User: What is the target, and where does the antibody meet it?

Reply: It is a PKD domain-containing protein from Microbacteriaceae, possibly a single domain of it. The site spans strands, loops and a short helical stretch. All structures and binding effects here are computational estimates that await testing by experiment.

User: Here is the target: MTVVTLADIARFRPAPGIQRMEPDGWVVVGLPANIYSIVDTQIVAGELLGQSADVRFTPVAWQWNYGDGTAATLPTRGGTWAALGLREFDATPTSHSYQRAGSYTIRLSIVYRAEYRIAQGPFTPIAGTITLPANELHIIASGAKTVLVDRDCTVAPRGPGC

And the starting antibody Fv: VH: QVQLKESGPGLVQPSQTLSLTCTVSGFRLPLYAINWVRQATGRGLEWMGGVQIDGEINYNSALKSRLTITRDTSKSQVFLKMHSLQSEDTATYYCARNGQRGGDWIFGMDAWGQGTTVTVSS VL: DIQMTQSPASLSASLGETVTIECRASEDIYNFLAWYQQKPGKSPQLLIYNANTLHTGVPSRFSGSGSGTQYSLKINSLQSEDVASYFCQHITVDTSTFGGGTKLELK

Structure prediction before any mutation:
């Protein structure tokens, strides 16, 4: 029995996943920003061991780095507030809240498991996983402190963010 | 304050249908997934199923054929019906929600009801 | 379906000892793992989520570690209030599986 490895399928590549966010490109400090991805199971056709083959890539984990010193590995691609039946600024399974105003770069890597089939046979699992990057998001977080001009909890202790 | 409370009959006869209600307060129901978990005396925890924030229902495959979970957001309630009860279904039944931290959702059940004990005996 | 195997099933330890409870998954669960404490007659309470993140209000003597298929809960300097059953859980958006539990008692 031939054991197919991740190295054997190195020429098969899924389309890159895409991350998006709401609001688009900006964040209110202290409120959830909804960061989600567009990615699904994909079958990629090609040649394996001299035969026509398909490789099925299934996303199994999402690795976000939020650019603020925090990161999360999450079990879902997420979705828009509307698709989830939520209101703007509600927390979602993939949302993130920033605690300081500034510019941040959000990075996503998607972990896939792979399966292969020869011709139209059944899919066979391939041991291990493949981690692939999605696009970056470049965002500006504006605090309720910043929005209120020189907002400082010692100056305006009952203001937003305090 | 966040609260979940299970209610329903304490004693049920074999082959009957169990109906339980989880009533929640202190949070808006569609913002959190709600799960049913049971525990037979002296045994471990068994996840039975849950309702997602978008209303999708998921079941433990071993129980799926006997189980119906529904949600009524206007009443802040989640319901469990389980058909064809047997003595092995004697357990404490809990409802629990997924948690949040600082507006971020976490993957852990951070609030549980007190549980309601259901005895199935002839 | 993912299976969670927890060991030991029971454990006796003295005050002040460090104890470790193990949890093994049937396949990689990518740190989607929580730990719960259940005191006798009470509901479970969340201790740790994402394998190693302490839930709010949990004493720092509790810690979680692991990756892949192997995870551990450690309790440093055991206190009498730690007498409980402990459960690991694989949890995602749409599914969950608990380990069989570990009953912790004082010697």
């Amino acid at each position: 029995m031939t054991v197919v490895t991740l190295a054997d399928i190195a020429r098969f590549r899924p389309a890159p996943g895409i991350q998006r966010m709401e609001p688009d490109g900006w964040v209110v400090v202290g409120l959830p920003a909804n960061i989600y991805s567009i990615v699904d199971t994909q079958i990629v056709a090609g040649e394996l061991l001299g035969q026509s083959a398909d490789v099925r890539f299934t996303p199994v984990a999402w690795q976000w780095n939020y650019g603020d010193g925090t990161a999360a590995t999450l079990p879902t691609r997420g979705g828009t507030w509307a698709a989830l039946g939520l209101r703007e600024f509600d927390a979602t399974p993939t949302s993130h809240s920033y605690q300081r105003a500034g510019s941040y770069t959000i990075r996503l890597s998607i972990v896939y498991r792979a399966e292969y089939r020869i011709a139209q046979g059944p899919f066979t699992p391939i041991a291990g996983t493949i981690t692939l990057p999605a696009n970056e998001l470049h965002i500006i977080a504006s605090g309720a402190k910043t929005v209120l001009v020189d907002r400082d909890c010692t100056v305006a202790p009952r203001g937003p963010g305090c | 304050q966040v609260q979940l409370k299970e209610s329903g009959p304490g004693l049920v006869q074999p082959s009957q249908t169990l109906s339980l209600t989880c009533t929640v307060s202190g949070f808006r129901l569609p913002l959190y997934a709600i799960n049913w978990v049971r525990q037979a005396t002296g045994r471990g925890l068994e996840w039975m199923g849950g309702v997602q924030i978008d209303g999708e229902i998921n079941y433990n495959s071993a129980l799926k054929s006997r189980l119906t979970i529904t949600r009524d957001t206007s009443k802040s309630q989640v319901f469990l019906k389980m058909h064809s009860l047997q003595s092995e279904d004697t357990a404490t039944y809990y409802c629990a929600r997924n948690g949040q931290r600082g507006g971020d959702w976490i993957f852990g059940m951070d609030a549980w009801g007190q549980g309601t004990t259901v005895t199935v005996s002839s | 379906d993912i299976q969670m195997t927890q060991s030991p099933a029971s454990l006796s330890a003295s005050l002040g000892e460090t104890v470790t409870i193990e949890c093994r998954a049937s396949e990689d669960i990518y740190n989607f793992l929580a730990w719960y404490q259940q005191k006798p007659g009470k509901s479970p309470q969340l201790l740790i989520y994402n394998a190693n993140t302490l839930h709010t209000g949990v004493p720092s003597r509790f810690s979680g570690s692991g990756s892949g298929t192997q995870y551990s809960l450690k309790i440093n300097s055991l206190q009498s209030e730690d007498v409980a059953s402990y459960f690991c859980q694989h949890i995602t958006v749409d599914t969950s599986t608990f380990g069989g539990g570990t009953k912790l008692e004082l010697k």

How do they fit together?

Reply: H: marks the heavy chain and L: the light chain, each numbered sequentially, while unprefixed residues are the target's. The heavy chain reaches L84, L86, D90 and P93, the light chain covers V60, A61, T73 and T76, and both touch L74 and P75. Each variant is compared with the parent, the best design so far.

User: What does H:G102R/H:F107S/L:V93I do?

Reply: It ranks about level with the parent. In CDR-H3, serine gives up the contacts of H:F107 with L74, P75 and P93, while position H:102 still only grazes S97. L:I93 in CDR-L3 keeps T76 and adds P93, and H:W105 trades T92 for P75. These gains may offset the missing ring.

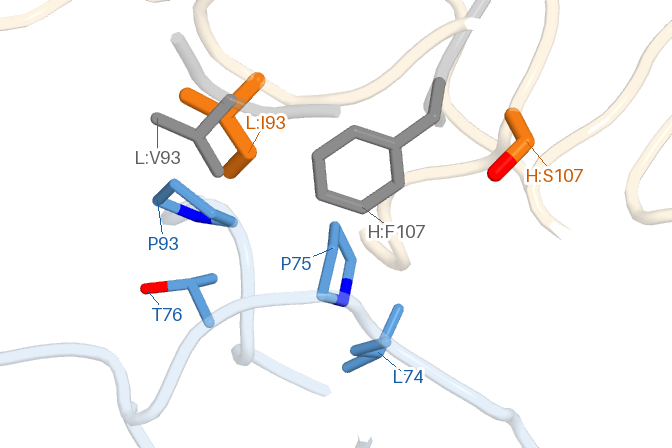
L:V93I and H:F107S near L74, P75, T76 and P93, with old side chains gray, new ones orange and target residues blue. Only one of the repeated predictions is pictured each time, with dashes for its possible hydrogen bonds; a bond that most other predictions lack is treated as absent in the text.

User: And H:I53Y in CDR-H2?

Reply: The ranking hardly moves. Tyrosine keeps isoleucine's contacts with L84 and P93 but loses L86, which H:L31 picks up. This nonpolar patch seems to accept either side chain.

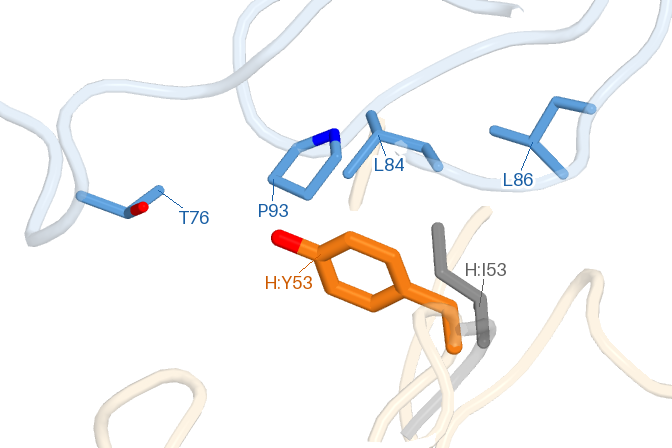
H:I53Y with T76, L84, L86 and P93.

User: What about L:F32L in CDR-L1?

Reply: It ranks far lower. The phenylalanine lies against A61, T73, L74 and P75, and with leucine the complex has no reliable predicted arrangement. Leucine is also hydrophobic, so the ring's broad, flat shape probably matters.

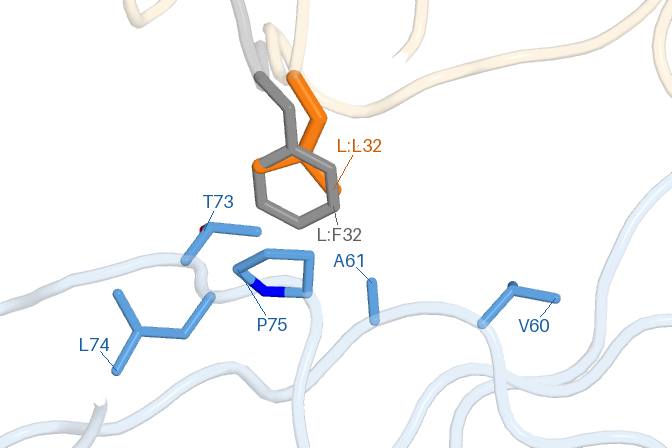
L:F32L with V60, A61, T73, L74 and P75.

User: How does H:F107Y fare?

Reply: It is expected to make little difference. The ring still rests on L74 and P75, and packing against P93 gives way to a hydrogen bond with that residue's backbone, apparently an even exchange.

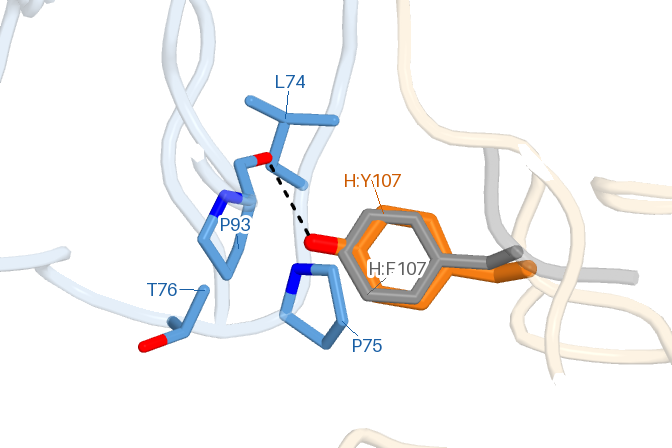
H:F107Y with L74, P75, T76 and P93.

User: What comes of H:D104R/L:Y30I?

Reply: This variant ranks higher and becomes the parent. In CDR-H3, the aspartate only brushes S95, H96 and S97. The longer arginine lies along Y66, L74, P93, T94 and S95, and hydrogen-bonds to H96 and the S95 backbone. In CDR-L1, isoleucine keeps V60 and A61 but drops T129.

Nearby, H:W105 gains a backbone hydrogen bond with T92 and L:D28 gains one to R113, while H:F107 loses L74. Arginine's reach is a plausible explanation, but neither edit is tested alone.

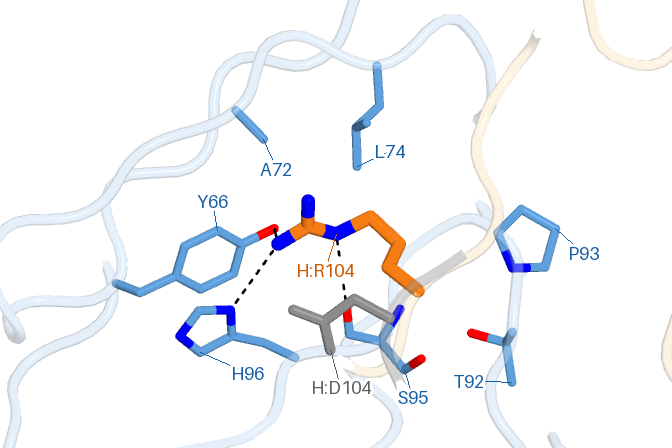
H:D104R with Y66, L74, P93, S95 and H96.

User: And H:G102N/H:G103K/H:F107N, all in CDR-H3?

Reply: Together they are expected to hurt. H:N102 finds no lasting contact, H:K103 touches P32 in place of glycine's backbone hydrogen bond to S95, and H:N107 keeps P75. H:R104 loses P93 and T94, and H:R28 stops packing against R87, though H:L31 gains L86. Replacing the flexible glycines may reshape the loop, but no single edit can be blamed.

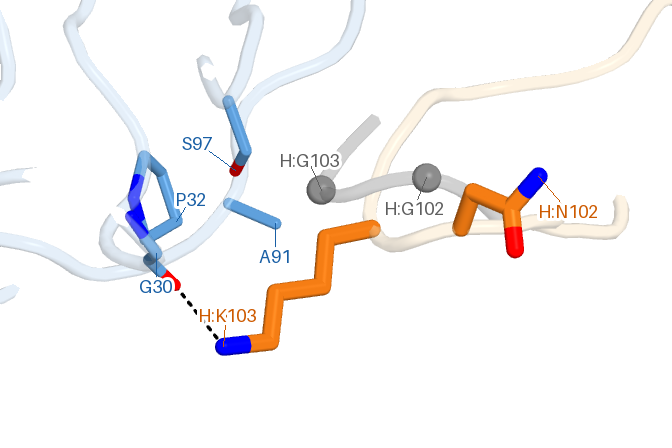
H:G102N and H:G103K with G30, P32, A91 and S97.

User: What does L:F32M do?

Reply: It ranks much lower, and the prediction settles on no clear placement. Methionine is nonpolar and flexible, but presumably cannot reproduce the rigid face that phenylalanine offers to A61, T73, L74 and P75.

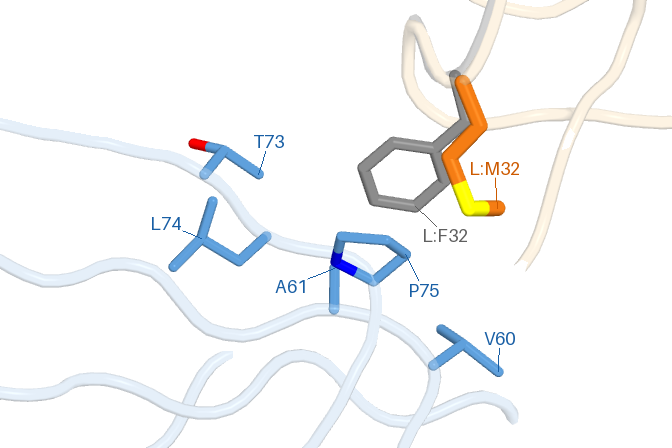
L:F32M with V60, A61, T73, L74 and P75.

User: How about H:L31M/H:R104L/L:V93Q?

Reply: These are expected to hurt badly. The parent has H:L31 against D90, L:V93 against T76 and H:R104 bonded to S95 and H96, whereas the variant's docking is too uncertain to read. Leucine cannot make arginine's side-chain hydrogen bonds, a possible cause that is not separated from the other edits.

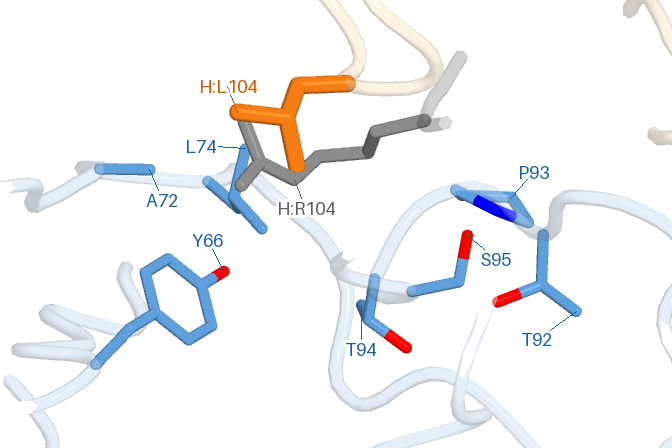
H:R104L with Y66, L74, P93, T94 and S95.

User: And H:R28T/H:D54Y?

Reply: The ranking is essentially unchanged. Threonine in CDR-H1 loses arginine's salt bridge with D90, but also removes a positive charge from beside R87, so the effects may cancel. In CDR-H2, tyrosine touches L84 just as aspartate does.

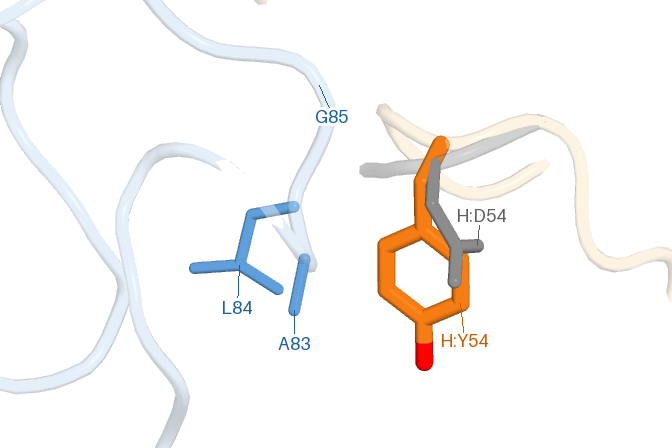
H:D54Y with A83, L84 and G85.

User: What happens with L:V93E?

Reply: It ranks lower. Glutamate keeps valine's contact with T76 and adds a hydrogen bond to it, while H:D54 loses L84. The new charge has no positive partner in this model, so it may not repay the cost of shedding water.

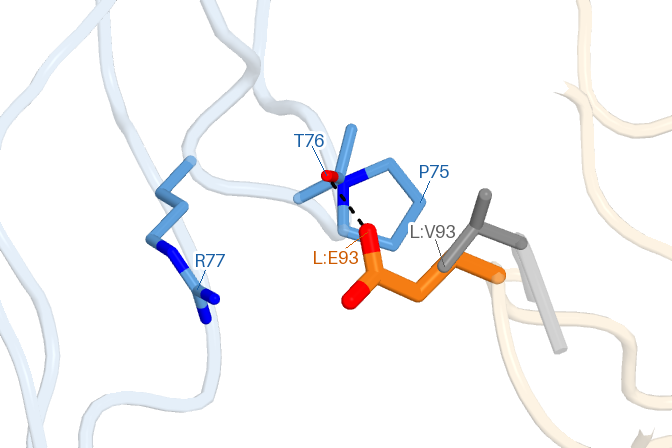
L:V93E with P75, T76 and R77.

User: And L:F32Y?

Reply: It ranks far below the parent, with no dependable model of the complex. Tyrosine retains the ring and adds only a hydroxyl, which suggests that the spot against A61, T73, L74 and P75 lacks room or a partner for that group.

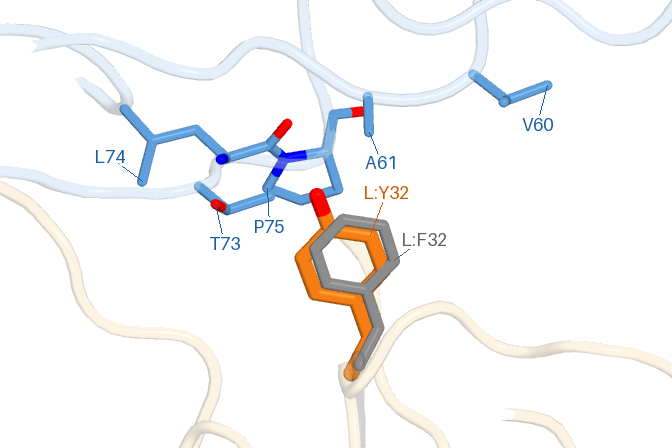
L:F32Y with V60, A61, T73, L74 and P75.

User: What about H:L31N/H:N98D/L:V93E?

Reply: The combination is expected to help and becomes the parent. Where valine touches only T76, L:E93 now forms a salt bridge with R77 and hydrogen bonds to T76 and the backbones of P75 and R77. In CDR-H1, H:N31 meets L86 instead of D90, while position H:98 in CDR-H3 has no stable target contact either way. H:F107 gains L74, T76 and P93, although H:R104 loses P93 and T94 and L:I30 loses V60.

Since L:V93E alone ranks lower, one or both heavy-chain edits may shift the fit so that glutamate reaches R77.

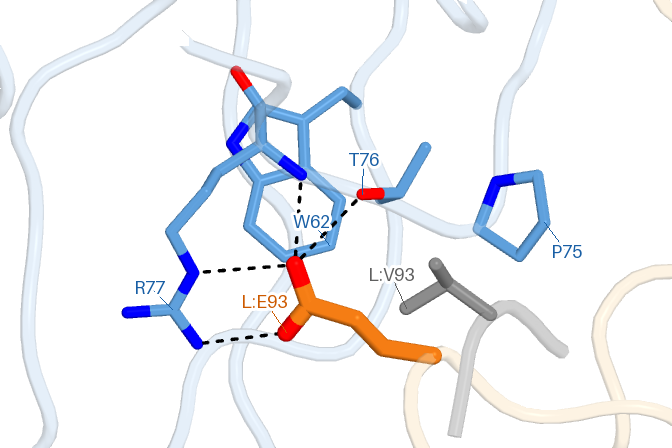
L:V93E with W62, P75, T76 and R77, the earlier binder superposed on the variant.

User: How does H:R28D/H:F107Q compare?

Reply: It ranks below the parent. Aspartate removes the like-charge pairing with R87 but makes no lasting contact of its own. Glutamine keeps P75 and gives up L74, T76 and P93, the last of which H:R104 regains. Lost ring packing could contribute, but the edits are not separated, and an earlier variant tolerates serine at H:107.

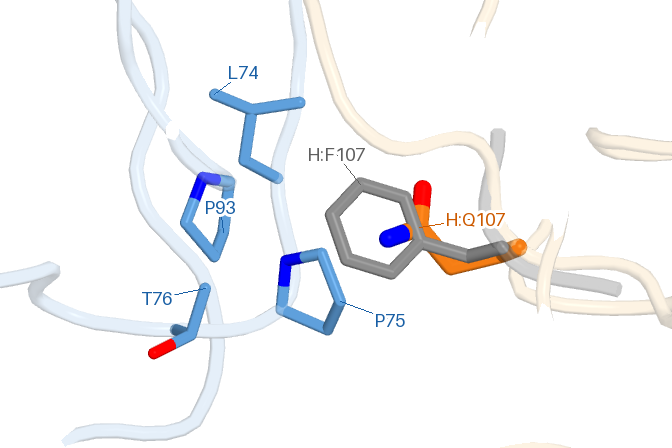
H:F107Q with L74, P75, T76 and P93.

User: And H:N31L/L:F32R/L:E93I?

Reply: It ranks far lower and yields no trustworthy arrangement. The edits restore leucine where H:N31 meets L86, put a charge in place of the L:F32 ring and remove the carboxylate that pairs with R77. The other L:F32 replacements suggest that this edit could suffice, though the effects cannot be apportioned.

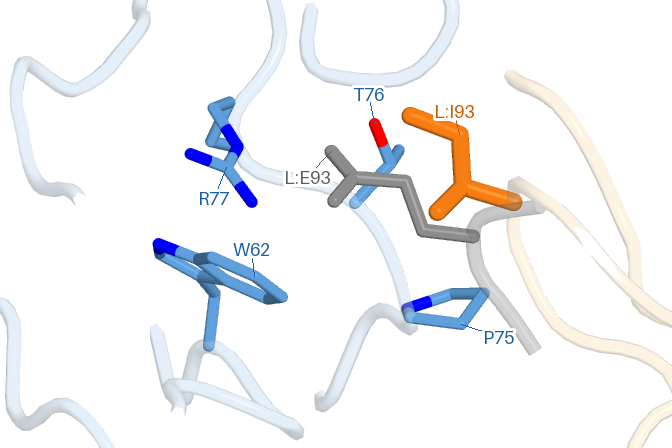
L:E93I with W62, P75, T76 and R77, the variant superposed on the parent.

User: What does L:T92S in CDR-L3 do?

Reply: It ranks higher and is carried forward as the parent. Serine lacks threonine's methyl group, but both only skim P75 at this stage, so the contacts do not explain the gain.

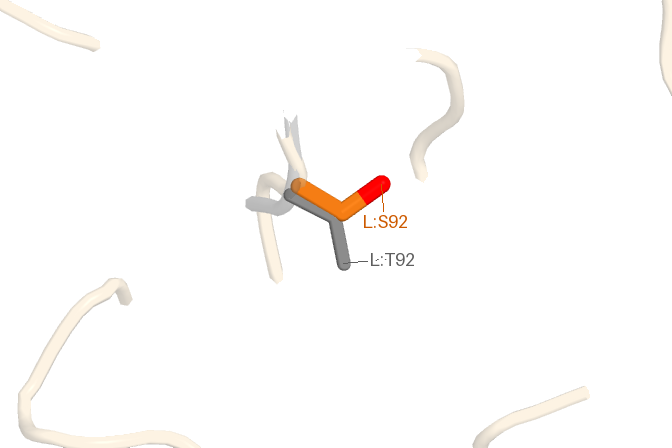
A close-up of L:T92S, with no target residue near enough to draw.

User: And L:E93Q?

Reply: That edit is expected to hurt. Glutamine preserves the packing and the hydrogen bonds along P75, T76 and R77, but loses the salt bridge. Because the side chains are so similar in shape, this points to the negative charge itself as valuable opposite R77.

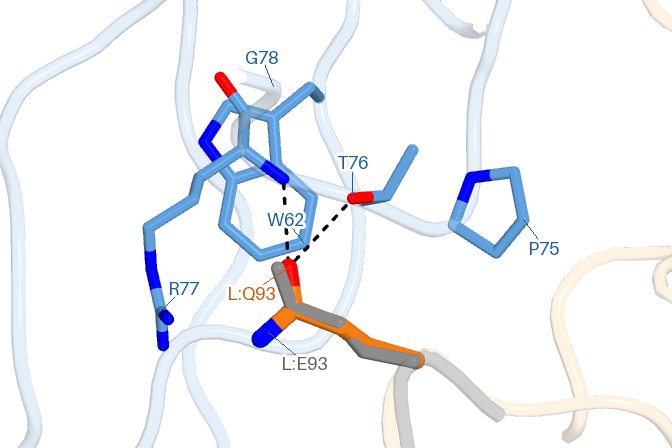
L:E93Q with W62, P75, T76, R77 and G78.

User: Which design is best overall?

Reply: The one carrying H:L31N/H:N98D/H:D104R/L:Y30I/L:T92S/L:V93E. It ranks far higher than the start, and its interface is predicted with confidence.

Its sequence is: VH: QVQLKESGPGLVQPSQTLSLTCTVSGFRLPNYAINWVRQATGRGLEWMGGVQIDGEINYNSALKSRLTITRDTSKSQVFLKMHSLQSEDTATYYCARDGQRGGRWIFGMDAWGQGTTVTVSS VL: DIQMTQSPASLSASLGETVTIECRASEDIINFLAWYQQKPGKSPQLLIYNANTLHTGVPSRFSGSGSGTQYSLKINSLQSEDVASYFCQHISEDTSTFGGGTKLELK

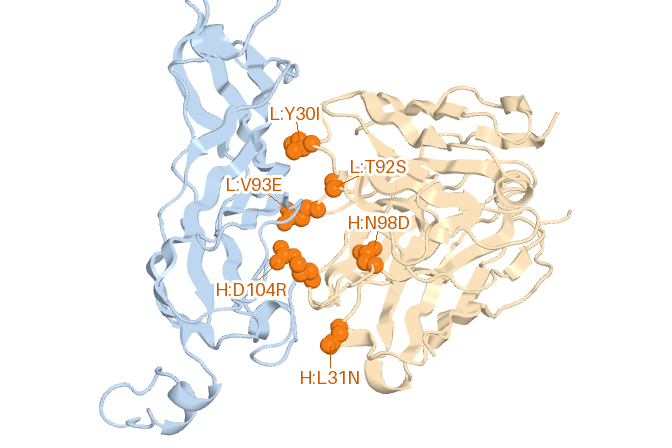
The whole final complex, with the target pale blue, the binder pale orange and side chains that differ from the start as orange spheres.

User: What does this target want from a binder?

Reply: The predictions most clearly favor phenylalanine at L:32, against A61, T73, L74 and P75. They also favor glutamate at L:93, provided it can reach R77, as it does alongside H:L31N/H:N98D. Arginine at H:104, bonded to H96, and isoleucine at L:30, against A61, are supported as a pair. Serine is preferred to threonine at L:92.

Around these, the final model has H:W105 on T92 and P93, H:F107 on L74, P75, T76 and P93, and H:I53 on L84, L86 and P93, so large, mostly nonpolar side chains appear to suit this surface. Tyrosine is tolerated at H:53 or H:107 in the starting design. L:E27 adds a salt bridge with R113, though it is never varied.

The predictions argue against replacing L:F32, even with tyrosine, and against neutralizing L:E93 once it pairs with R77. Replacing H:R104 or H:G103, or putting an amide side chain at H:107, also looks risky, although that evidence comes only from combined edits.